A helical minibinder against the ASP external chaperone of Aeromonas sobria

The binder covered a patch of β-strands on the ASP external chaperone, where leucine and isoleucine side chains lay among glutamates, and continued along the mostly polar C-terminal tail. All structures and outcomes described here came from model predictions rather than experiments.

Target sequence: QESVTMDGKQYSTIEVNGQTYLIPDNGSKKRVARSLDSKVPQQTLRRGDVLMQGAASPELTVSGTLLVEADDASAKALATRHGLNFKQSSGGIALLEAKPGTDLNAIATKLKSEGVNVQIELSGAEQQPK

Starting binder, 72 residues: SREEIVERRRRYIRENLEEVKYLQGFKEVKMLAARAFMLAQEYLETGDDETFNNFMYYFESAVDKYEAILAQ

This is the structural model for those sequences.
């Protein structure tokens, strides 16, 4: 919700899975607080959004998938109730895919309020040999 | 060569698969480890570079969190 300064640059931040991430600056500021009440968070987290754990860290991409701890029947029921697509499961963890444009933080919060153990999937950007 | 990289990565996954399974038994990292396991299986099937990168992210995250918890 707030910005931090790293290496002399200021970055916007967003909370994902209970951790703070930096939002890369692509040359223009996407979030503008126009009113005096404007510390109101408008942070949405959508499929394809890019995050960094730190300014020197590899970028992570929001895949659009939620990880939930549930058996298959419960996971499918959750998917139906929340408009998510059941993809697969293994070992009591299911992958539920959100529609493009869905605010993943909002869905994760709702699932948590229902007592569901949930995390938003982040995809690694690099881990290449060179 | 690409074939050498894929074979090296598949061997790495096979060598670590028991640890990935073991970590799934630990509540605090179960979700991370389960996702790593799914990605490991997918990589063994496909050899896709992005799948390996995602496997490494989740596997290392699970190990790091497990070790951090033990250090407390």

Each mutant was compared with the best design up to that point, the parent sequence. All substitutions were in the binder.

The first mutant was Q24→M + M31→I + A34→T. Q24 had no lasting target contact. In helix 2, M31 lay against target L67 to E69, I93 and N117 to Q119, and A34 touched I93. Predicted affinity rose, and this became the parent sequence. I31 kept most of methionine's partners, while T34 also reached target G91. These β-branched residues may have fitted the strands better, though neither was tested alone.

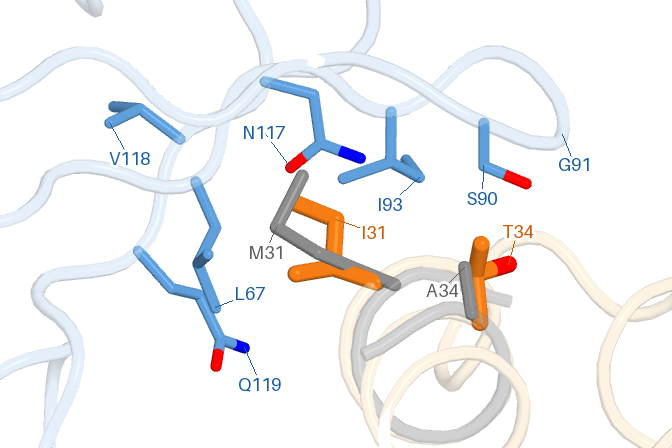
M31→I and A34→T near target L67, G91 and I93, with old side chains gray, new ones orange and target residues blue. Each close-up shows one of several predicted models, with close polar atoms joined by dashes; a bond that most other predictions lack is treated as absent in the text.

K30→H + M56→G replaced a lysine paired with target E69 and a methionine touching target K130. The mutant was inferior by the score and was dropped. H30 hydrogen-bonded to the target G91 backbone but formed no salt bridge, and G56 had no steady partner. The lost charge pair or glycine's poor helix propensity could have been responsible.

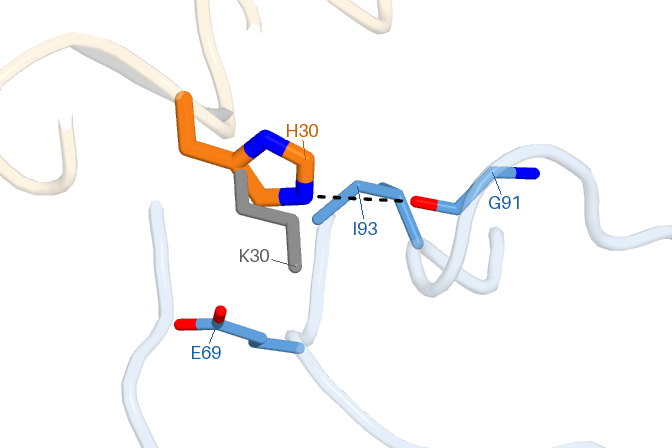
K30→H beside target E69, G91 and I93.

Next came T34→I + R35→K. T34 had touched target G91 and I93, while R35 had lain across target L67 and L95 and paired with E121. Computed binding went down sharply, so the parent sequence stayed. K35 kept the salt bridge but lost L95, and I34 lost G91. Positive charge alone may not have replaced arginine's broad packing, although isoleucine could also have contributed.

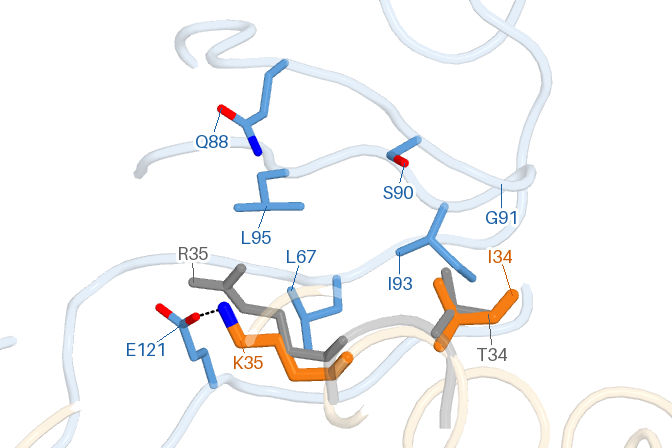
T34→I and R35→K with target G91, I93, L95 and E121.

In helix 3, N53→H + N54→D altered residues that touched target E126 and bonded to the G124 backbone, respectively. Predicted affinity was essentially unchanged, and the pair was not kept. H53 added a hydrogen bond to E126 and D54 met target S123, but such exposed contacts perhaps barely repaid the water displaced.

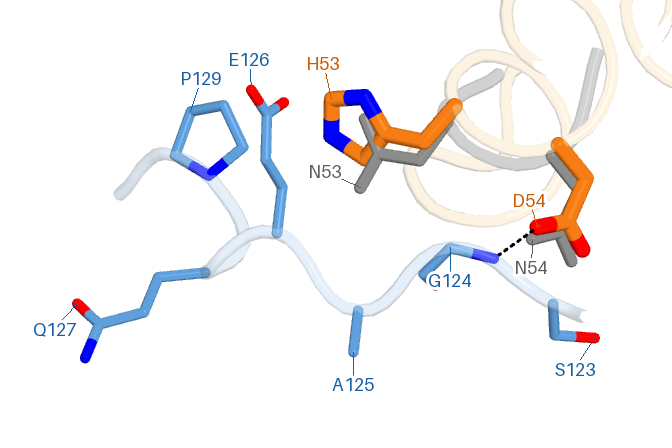
N53→H and N54→D along target S123, G124 and E126.

N54→Y + Y57→M changed that same backbone-bonding asparagine and a tyrosine resting on target L60 and L122. Expected to be a much weaker binder, the mutant was discarded. Y54 bonded to target S123 instead of G124, and M57 lost L60. Since M57 was tolerated in another combination, the bulky ring at 54 was the likelier cause.

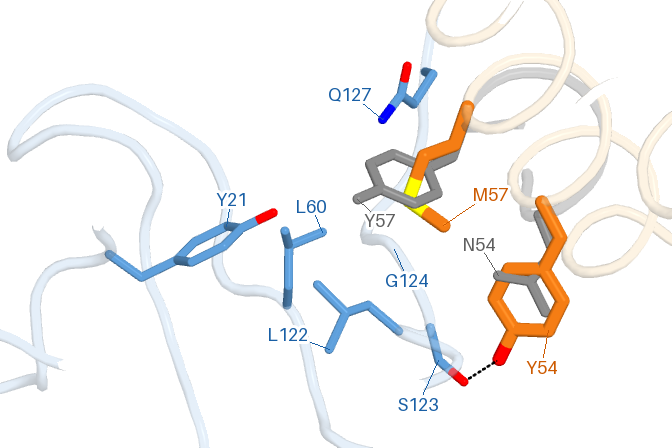
N54→Y and Y57→M near target L60, L122, S123 and G124.

E18→P + E50→Q removed two glutamates, neither in regular contact with the target. Computed binding went up slightly, and both substitutions were carried forward. P18 made no steady contact, whereas Q50 bonded to the target G124 backbone. An amide, which can donate hydrogen bonds and carries no charge, plausibly suited this acidic stretch.

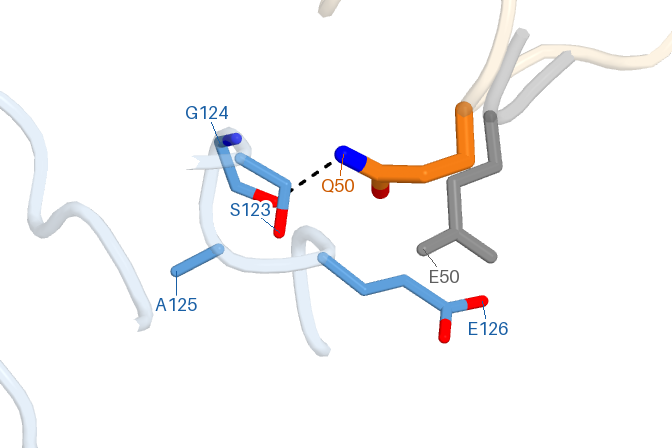
E50→Q beside target S123 to E126.

In N53→Y + N54→D, the first asparagine by then had no steady partner, and the second touched target S123 and bonded to the G124 backbone. This mutant was superior by the score and became the parent sequence. Y53 lay on target A125 and E126 and hydrogen-bonded to the latter. D54 kept the backbone bond and, like binder Q50, gained one to S123. Because D54 had brought no gain alongside H53, the tyrosine or its combination with Q50 and D54 probably mattered.

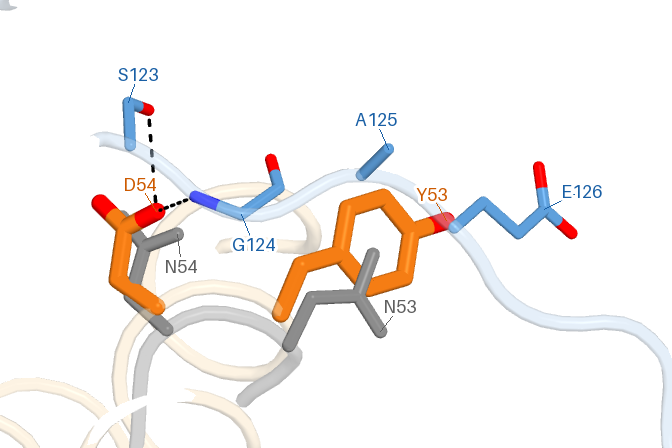
N53→Y and N54→D against target S123 to E126.

L32→Y + R35→L + Y58→Q involved a leucine on target Q119, the arginine paired with target E121, and a tyrosine covering target L67 and E121. Predicted affinity fell steeply, and nothing was retained. Y32 still touched Q119 and Q58 preserved a bond to the target L122 backbone, but the salt bridge and the ring's packing at 58 were gone. Like lysine earlier, L35 missed target L95, again suggesting a particular role for arginine.

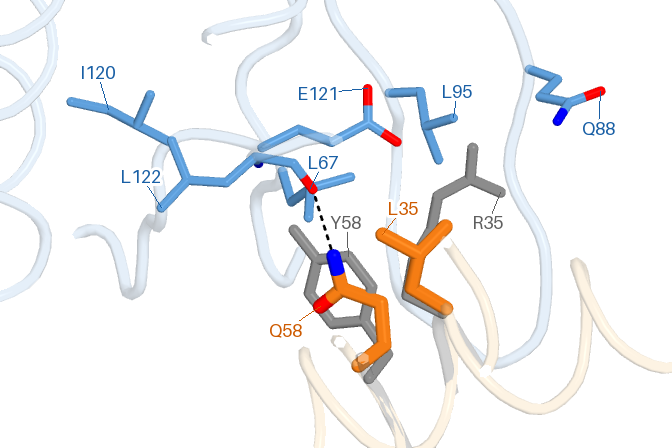
R35→L and Y58→Q with target L67, L95, E121 and L122.

L32→W + Y53→N enlarged the residue on target Q119 and removed the ring from target A125 and E126. Computed binding went down, leaving the parent sequence in place. W32 still met Q119, and N53 bonded to the target Q127 backbone. Binder Q50 and D54 lost their bonds to target S123, although that alone did not establish a cause.

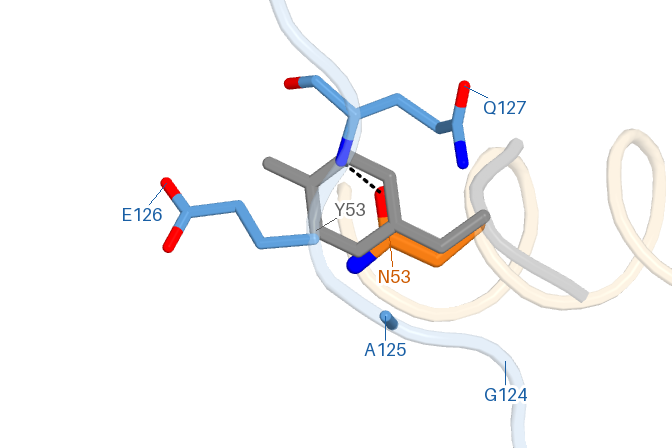
Y53→N near target A125, E126 and Q127.

T51→V + Y53→D + E60→N changed the same tyrosine, a threonine without steady contacts and a glutamate that grazed target Q127. The mutant was about level by the score and was not adopted. D53 shifted to Q127, while V51 and N60 had no lasting partners. New contacts between binder helix 1 and the end of the target's tail may have offset the missing ring.

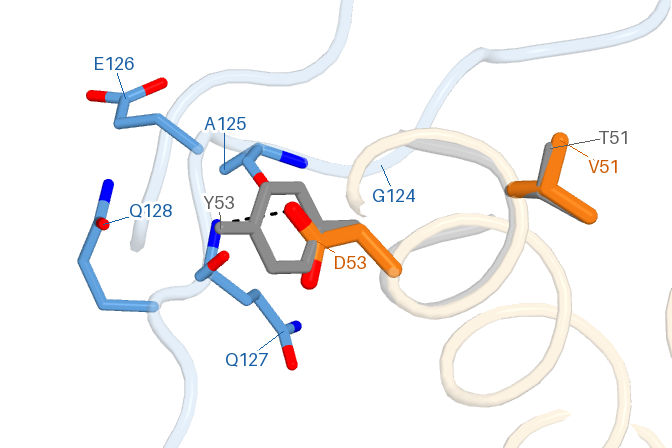
T51→V and Y53→D alongside target G124 to Q128.

With K30→W + M38→H, the residues replaced were the partner of target E69 and a methionine spanning target Q88, S90 and L95. The result was far inferior by the score and was set aside. W30 lay on target E69, G92 and I93 without a salt bridge, H38 reached only S90, and binder I31 lost some packing. Both ends of the strand patch were probably disturbed.

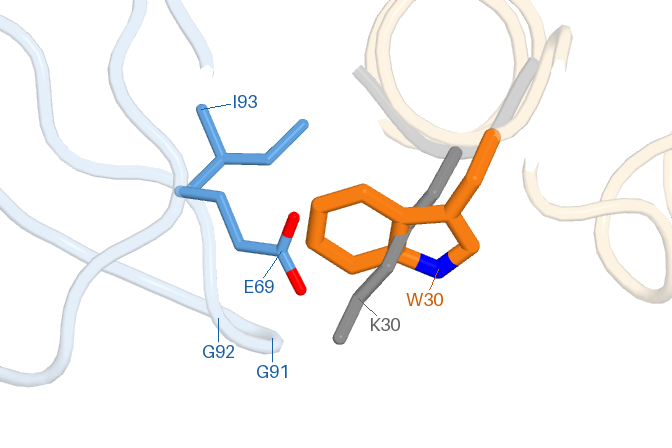
K30→W beside target E69, G92 and I93.

L32→E + Y53→D put acids in place of the leucine on target Q119 and the tyrosine on target A125 and E126. Predicted affinity hardly moved, and the parent sequence stood. E32 hydrogen-bonded to Q119, and D53 to the target Q127 backbone. The bonds to target S123 disappeared just as with L32→W + Y53→N, so the tail contacts did not explain the differing outcomes.

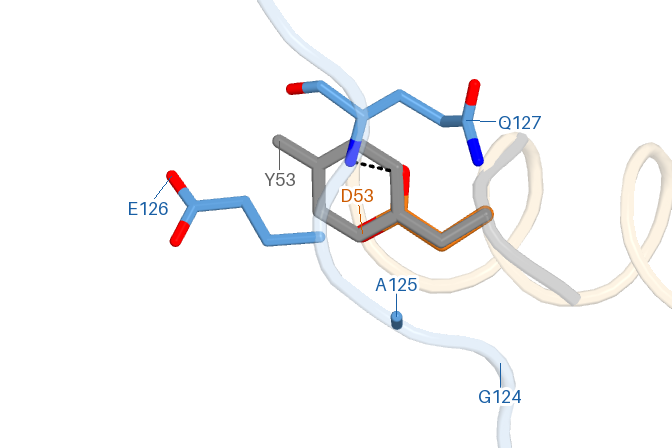
Y53→D near target A125, E126 and Q127.

K30→V + T34→V + Y57→M altered the contacts with target E69, with G91 and I93, and with L60 and L122, respectively. Computed binding held about steady, and the mutant was not taken forward. V30 only brushed the target, V34 kept I93, and M57 kept both leucines. Binder K27 took over the salt bridge to E69, which may explain why losing K30 was tolerated here.

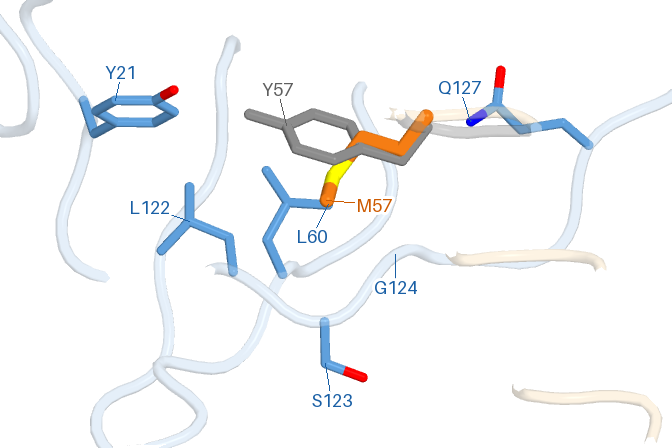
Y57→M with target L60, L122 and S123.

I31→M + Y53→N + D54→N restored starting residues where isoleucine had sat among target L67, I93 and V118, and tyrosine and aspartate had held target S123 to E126. The mutant was expected to be a weaker binder and was rejected. M31 spread onto target V68 and E69, while the hydrogen bonds to S123 and E126 vanished. Methionine's wider reach apparently did not compensate, though the individual effects were not separated.

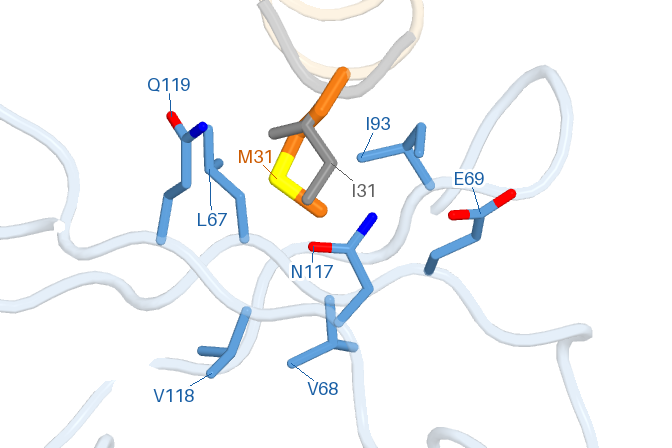
I31→M among target L67, V68, E69, I93 and V118.

The best design overall carried E18→P + Q24→M + M31→I + A34→T + E50→Q + N53→Y + N54→D. It was far superior to the start by the score, and its interface was predicted with confidence.

Final binder: SREEIVERRRRYIRENLPEVKYLMGFKEVKILATRAFMLAQEYLETGDDQTFYDFMYYFESAVDKYEAILAQ

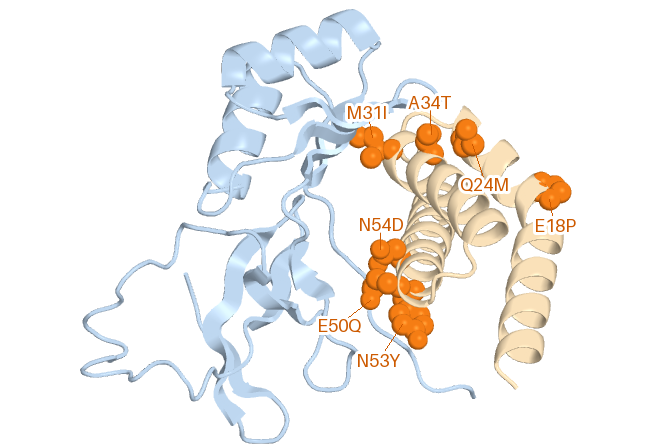
The final complex, with the target pale blue, the binder pale orange and side chains that differ from the start as orange spheres.

On the strands, the predictions favored nonpolar packing flanked by positive charges. Binder I31 and T34 covered target I93, binder M38 reached target L95, a lysine paired with target E69, and binder R35 and Y58 shared target L67 and E121. Position 57 accepted tyrosine or methionine against target L60 and L122. Along the tail, they favored hydrogen bonding from binder Q50 and a small polar residue at 54, together with Y53, although aspartate at 53 was tolerated. The changes to avoid, each seen only in combination, were replacing R35, M38 or Y58, leaving target E69 without a cationic partner, and placing a large ring at 54.